The binder covers a stretch of β-strands and neighboring loops on a bacterial IrrE N-terminal-like domain-containing protein. This surface mixes acidic side chains with aromatic and basic ones.

Target sequence: MLVTYFNSNKAERSLIDKALVFAKEQLLPKVRKLEIDVIMKNNMKSDGFVDVDIDDNRYFTLRIKKSQDTDDLITTIFHEFTHIMQSVKGQDIFAPSDVDYLERDYEIEAFTMQEKLLLDFKAQSDIIIV

Starting nanobody: DVQLVESGGGLVHPGGSLRLSCAASGRRSSGLSAGWFRQAPGKDREFVAAITAISGTTYYADSVQGRFTISRDNDKNSVYLQMNSLKPEDTAVYYCAAVRAEYIDLPEDDFAYWGRGTQVTVSS

Predicted structure:
């Protein structure tokens, strides 16, 4: 997995990198080629947002809202990585917004998975984040 | 990785026209949404125009609507800003910016890649 960071500081990169490695091991252990551009943003409507590359469903842009608490930031990473997993598995999570029942199912899965991954990550991690 | 190079800046009289170009090069430099920002001396950098990678949807700041036109040429991996009816308040350094996403929210932190900028001066 190759990750490129934009608009980030060293602490953010360290934390997000550990969360992404953990999520990749849990959700996509057999995928060898995965590339993610991570963009930290001051102004967003949501805490995170993911896009897939037009030509390569192994290349994603992940936008993350700054000024989140550590647990919220990790939760956001796990939520958005669930969408990366859904896209890699061929689920059309970027369908038009009027396909409401599919969008709900994908979000229910993402909300469920973020809580499981957060619990498991904290149980395996001794990282103190200030 | 992606490199952006702006060109076409210069000095022009009020009411004149300029065309800015932004050439993208490097690994995975295609399929990008792109835009233009500008920064006048002593001011914050501001959004000017953008065009999305897939749909080609265009966005303009209110101050340039109807005077500026953004376009792209995918074969040349380039984005253009045609600036007509130029005013002294259009004087700024113009920056090309790009991101690998169809959805763009227009603030400058929505964009990942940036050029070095090109000077546009509108003066009598």
């Amino acid at each position: 997995m190759l990750v490129t960071y934009f608009n980030s500081n060293k602490a953010e990169r360290s934390l997000i990198d550990k969360a992404l490695v953990f999520a990749k091991e849990q959700l996509l252990p057999k995928v060898r080629k995965l590339e993610i551009d991570v963009i930290m943003k001051n102004n967003m409507k949501s805490d995170g947002f993911v896009d897939v590359d037009i030509d390569d469903n192994r290349y994603f842009t992940l936008r993350i809202k700054k000024s989140q608490d550590t647990d919220d930031l990790i939760t956001t990473i796990f939520h958005e990585f669930t969408h990366i997993m859904q896209s890699v598995k061929g689920q059309d999570i970027f369908a038009p917004s009027d396909v409401d029942y599919l969008e709900r199912d994908y979000e229910i899965e993402a909300f469920t998975m973020q809580e499981k991954l957060l619990l498991d990550f904290k149980a395996q991690s001794d990282i103190i984040i200030v | 990785d992606v490199q952006l190079v702006e060109s076409g800046g210069g000095l022009v009289h009020p009411g004149g026209s300029l065309r800015l170009s932004c050439a993208a090069s490097g690994r995975r430099s295609s399929g990008l949404s792109a835009g233009w920002f500008r920064q006048a001396p002593g001011k914050d950098r501001e959004f000017v125009a953008a065009i999305t990678a897939i749909s080609g949807t265009t966005y303009y700041a209110d101050s340039v609507q109807g005077r500026f036109t953004i376009s792209r040429d995918n074969d040349k991996n380039s984005v253009y800003l045609q600036m007509n009816s130029l005013k002294p308040e259009d004087t700024a350094v113009y920056y090309c910016a790009a991101v690998r996403a169809e959805y763009i929210d227009l603030p400058e932190d929505d964009f990942a890649y940036w050029g070095r900028g090109t000077q546009v001066t509108v003066s009598s």

Numbering is sequential along each chain. All structures and binding effects here come from computation, not experiment. Mutations are always in the binder, and each variant is compared with the template, the best design so far.

## Variant 1

Should we worry that D105→N/D109→E/Y113→W might wreck binding?

Yes, binding is predicted to worsen greatly. In the template, D105 and D109 sit by target K41, while Y113 rests on target F6 and hydrogen-bonds to target D37. The variant has no reliable docked position, so its contacts cannot single out a cause.

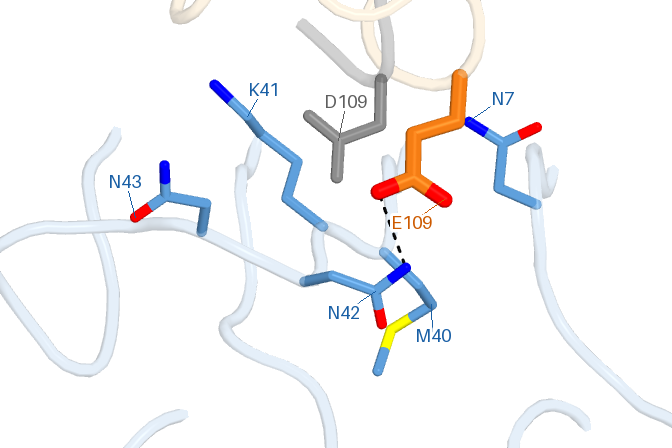
D109→E near target K41 and N42, with the old side chain gray, the new one orange and target residues blue. In every panel, a dashed line is a polar contact in that particular model; some don't hold up in repeat predictions, and the text doesn't count them.

## Variant 2

Is binding lower or higher after R27→N/D109→G/D110→Q?

Far lower, by prediction. CDR1's R27 forms a salt bridge with target E35, D109 lies against target K41, and D110 pairs with target K41 and R63. All these binder charges disappear together, which may explain why no convincing complex emerges.

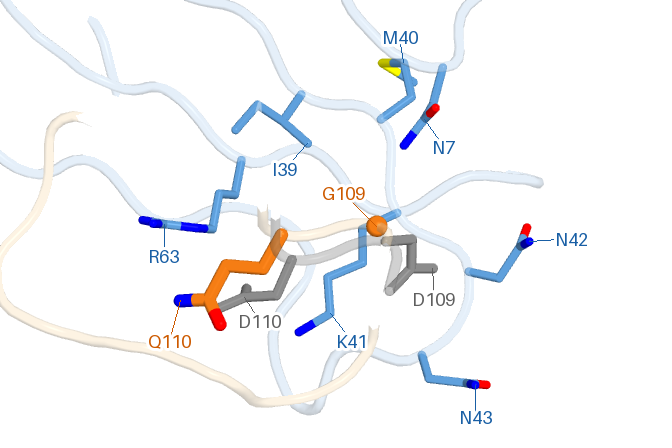
D109→G/D110→Q near target K41, N42 and R63.

## Variant 3

Could E102→Y cost the binder some of its grip?

Yes, the modelled grip loosens drastically, leaving the binding position uncertain. CDR3's E102 only grazes target D51, so its contacts do not explain the loss. The aromatic ring may fit poorly or disturb the loop.

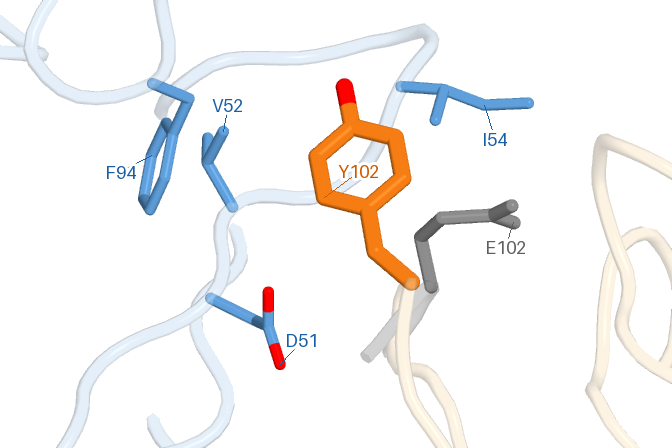
E102→Y near target D51, I54 and F94.

## Variant 4

Does binding get worse or better with G31→R/P107→E/Y113→F?

Better, the prediction says. In CDR1, G31 only brushes target I54, whereas R31 forms a salt bridge with target D55. E107 just reaches target K41, where proline made no steady contact. F113 stays on target F6 but lacks the hydroxyl to bond with target D37, which binder R100 now takes as its partner in place of target D53.

The new charge pairing plausibly helps, though no mutation is tested alone. This variant becomes the template.

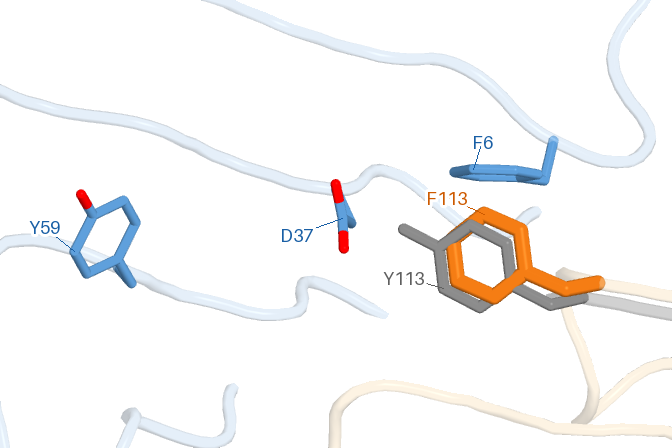
Y113→F near target F6, D37 and Y59.

## Variant 5

Does R28→L/E102→R/F113→P do anything to binding?

Yes, it is predicted to weaken it severely, with no dependable docking. Leucine cannot reproduce R28's salt bridge with target E35, and proline removes the aromatic ring lying on target F6. Position 102, whose backbone bonds to target D51, also reverses charge. Any of these could contribute.

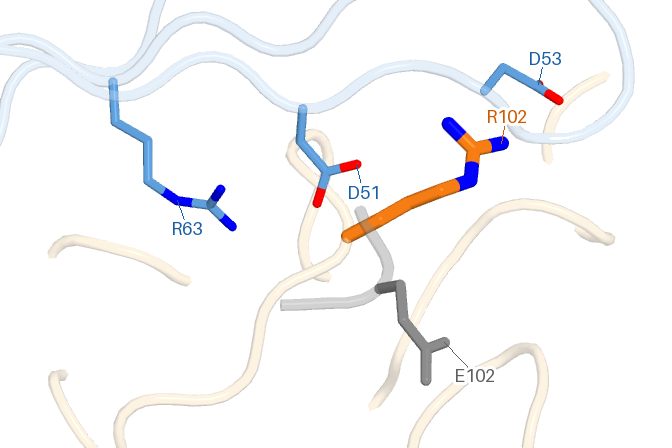
E102→R near target D51, D53 and R63, with the variant laid onto the earlier design's pose.

## Variant 6

Is there reason to fear that A101→G/Y103→R/A112→H spoils binding?

Yes, computed binding falls sharply, and the binder finds no clear placement. In the template, A101 fits against target D51 and T61, Y103 against target F49, and A112 against target F6. Glycine may loosen CDR3, arginine may be repelled by target R63, and histidine may crowd its site.

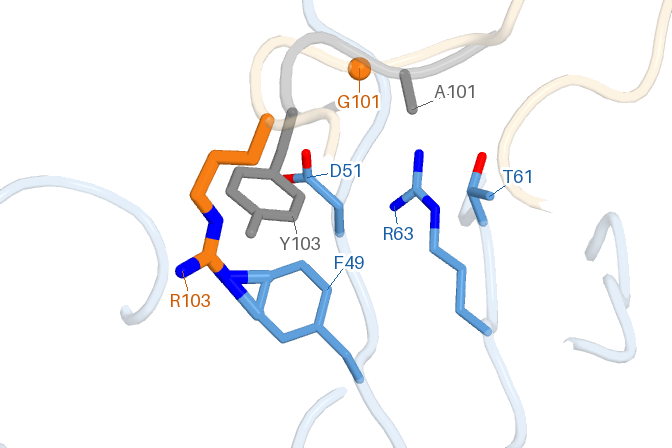
Y103→R/A101→G near target F49, D51, T61 and R63.

## Variant 7

Is binding lower or higher after D109→E alone?

Lower, in the model. Glutamate keeps the hydrogen bonds to target N7 and the target N42 backbone, and adds further contact with N42. However, it loses aspartate's salt bridge with target K41, and binder D110 no longer rests against target R63. The charge is unchanged, so the extra methylene probably misplaces the carboxylate.

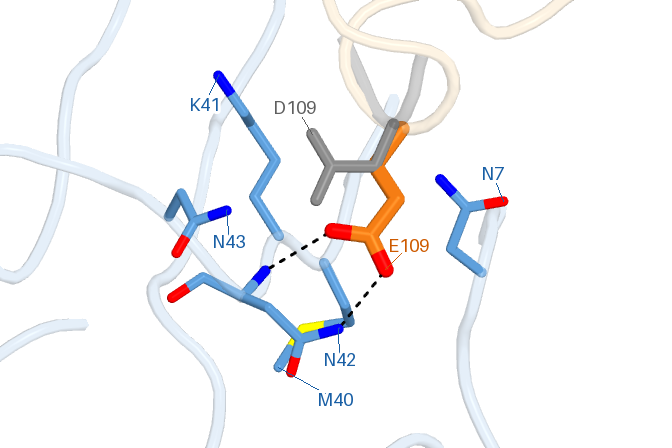
D109→E near target N7, K41 and N42.

## Variant 8

Could I54→S loosen the binder's hold?

No, the predicted hold tightens. The binder's I54, in CDR2, presses against the target's own I54, whereas serine hardly reaches it. Lost contact does not itself explain a gain, but a small polar residue may sit more comfortably beside this otherwise acidic target loop. S54 joins the template.

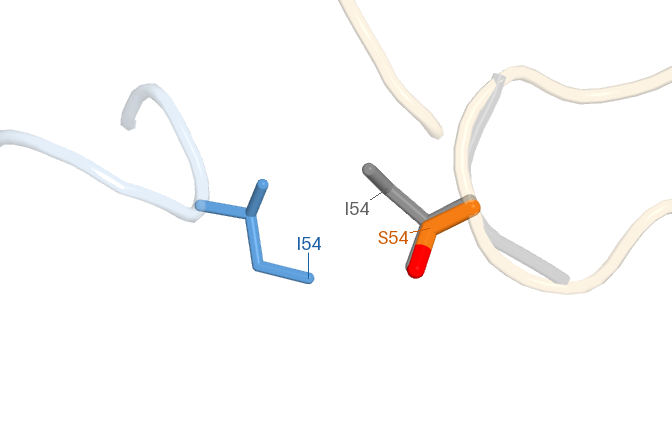
Binder I54→S near target I54.

## Variant 9

Does the S54→L variant bind worse or better?

Worse, according to the prediction. Leucine restores the contact with target I54 that serine mostly gives up. With both isoleucine and leucine trailing serine, hydrophobic bulk seems to cost more here than its packing returns.

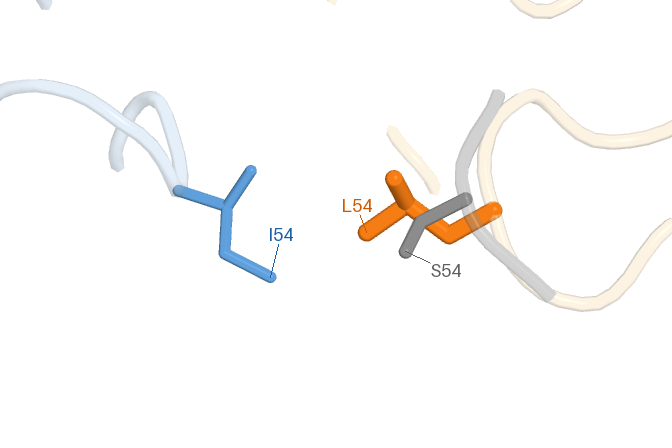
Binder S54→L near target I54.

## Variant 10

Does A53→R/S55→R/F113→Y affect binding at all?

Yes, modelled binding weakens greatly. Neither A53 nor S55 steadily touches the target. R53 gains salt bridges with target D53 and D55, R55 finds no partner, and Y113 stays on target F6. Binder D109 loses its backbone bond to target N7. The contacts hardly explain so large a drop, though the arginines may strain CDR2.

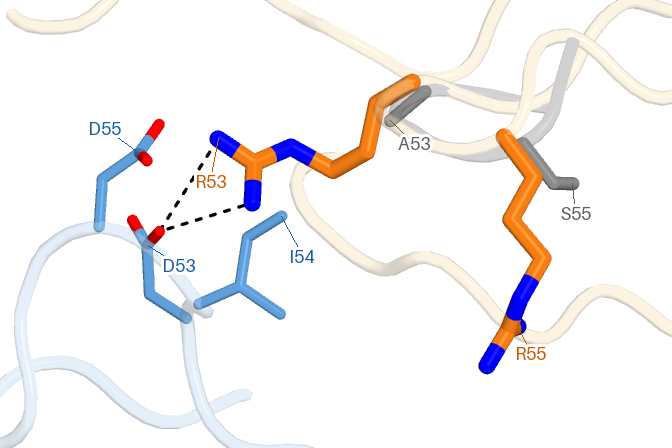
Binder A53→R/S55→R near target D53, I54 and D55.

## Variant 11

Might R28→T/Y103→N/F113→Q harm binding?

Yes, binding is expected to worsen. T28 gives up arginine's salt bridges with target E35 and D53 and its packing on target Y59. Q113 merely skims target F6, which phenylalanine covered. N103 still contacts target F49 and bonds to target D51 and R63, so the other two mutations are the likelier causes.

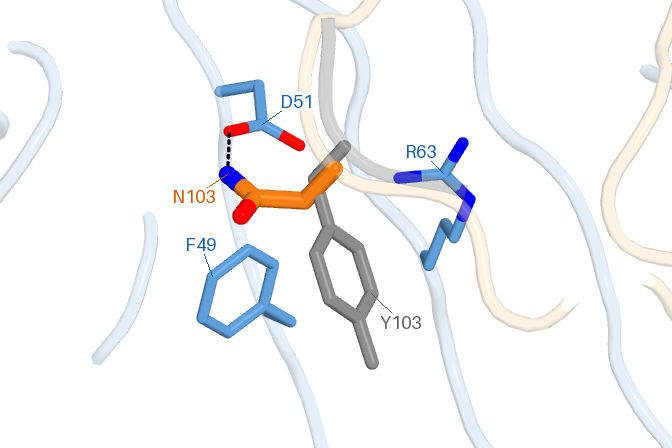
Y103→N near target F49, D51 and R63.

## Variant 12

Is binding lower or higher after R28→Y/E102→R/E107→Q?

Lower, as computed. Y28 keeps none of arginine's contacts, and Q107 stays peripheral near target K41. R102 adds a salt bridge with target D51 and leans on target I54 and F94, but binder Y103 leaves target F49 and binder R100 leaves target D37. The losses apparently outweigh the gains, although R102 evidently can belong to a docked complex.

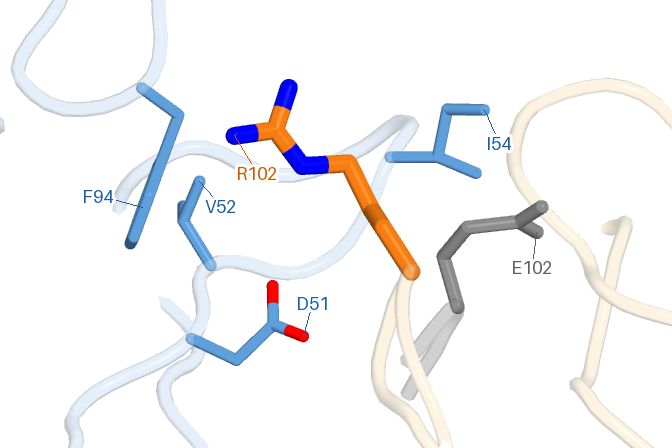
E102→R near target D51, I54 and F94.

## Variant 13

Could I104→W/E107→K/D109→E cost the binder some grip?

Yes, the predicted grip loosens dramatically, and no trustworthy complex forms. I104 and E107 lie at the fringe, by target R63 and K41 respectively. E109 is unfavorable alone, and added bulk at 104 or a positive charge near target K41 may compound the damage.

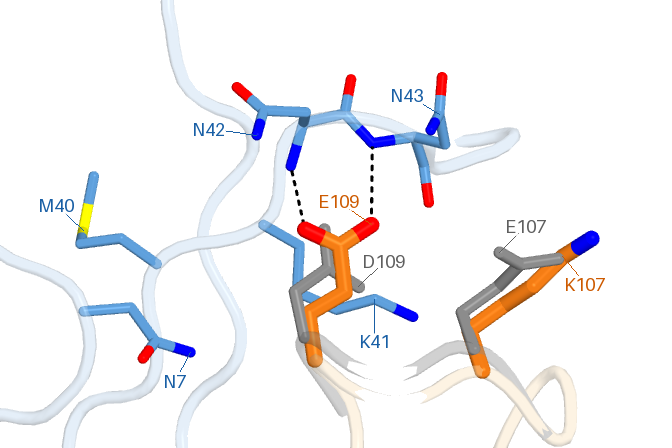
D109→E/E107→K near target K41, N42 and N43.

## Variant 14

Does binding get worse or better with R100→H/D105→W/D109→E?

Worse, in the prediction. H100 keeps the backbone bond to target T61 and contacts target D53 and Y59, but drops the salt bridge with target D37. W105 spreads over target K41, F49 and R63. Both 105 and 109 lose their salt bridges with that lysine, and although binder E107 gains one, the exchange seems insufficient.

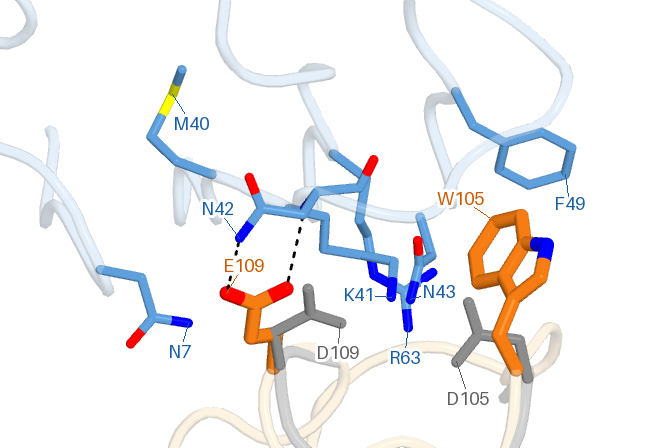
D109→E/D105→W near target K41, N42, F49 and R63.

## Variant 15

Does S55→G/A112→V/F113→Y do anything to binding?

Yes, it is predicted to strengthen it. V112 keeps alanine's contact with target F6 and extends to target I39, plausibly filling a hydrophobic patch. Y113 rests on F6 as phenylalanine did, and G55, like serine, makes no steady contact. Binder R28 also gains a salt bridge with target D56. The credit cannot be divided, and all three mutations are kept.

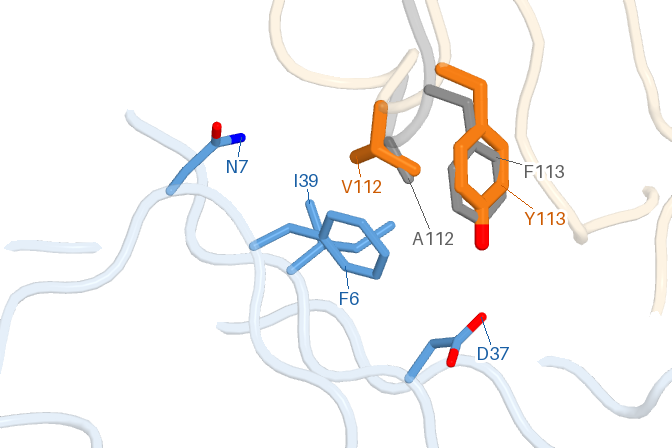
A112→V/F113→Y near target F6, D37 and I39.

## What the target wants

Variant 15 is the best design overall, with a confidently modelled interface and far better predicted binding than the start. It carries G31→R/I54→S/S55→G/P107→E/A112→V, with position 113 back to tyrosine.

Final sequence: DVQLVESGGGLVHPGGSLRLSCAASGRRSSRLSAGWFRQAPGKDREFVAAITASGGTTYYADSVQGRFTISRDNDKNSVYLQMNSLKPEDTAVYYCAAVRAEYIDLEEDDFVYWGRGTQVTVSS

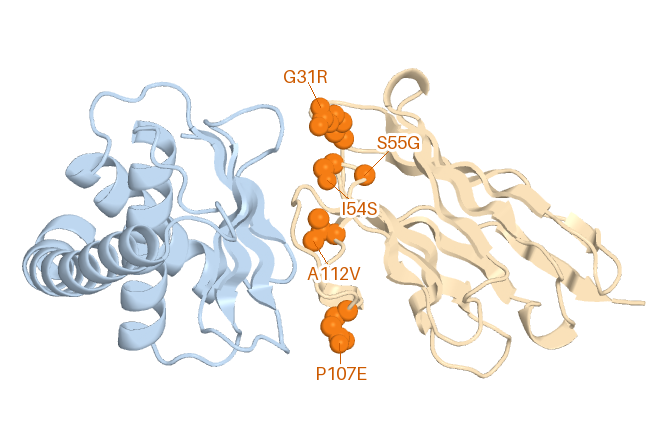
The whole final complex, with the target pale blue, the binder pale orange and side chains that differ from the start as orange spheres.

The predictions favor matching charge to each region. Binder arginines at 27, 28, 31 and 100 serve the acidic patch of target E35, D53, D55 and D56. Binder aspartates at 105, 109 and 110 serve target K41, with D110 also reaching target R63.

The modelled interface also relies on binder residues 100–103, whose backbone bonds to target D51, T61 and R63, with A101 fitting closely and Y103 covering target F49. Target F6 suits a small hydrophobic residue at 112 and phenylalanine or tyrosine at 113. Serine is favored at binder position 54.

The clearest things to avoid, each isolated in the predictions, are tyrosine at 102, glutamate at 109, and isoleucine or leucine at 54. Replacing R28 and crowding CDR2 with arginines also fare poorly, though only in combination with other mutations.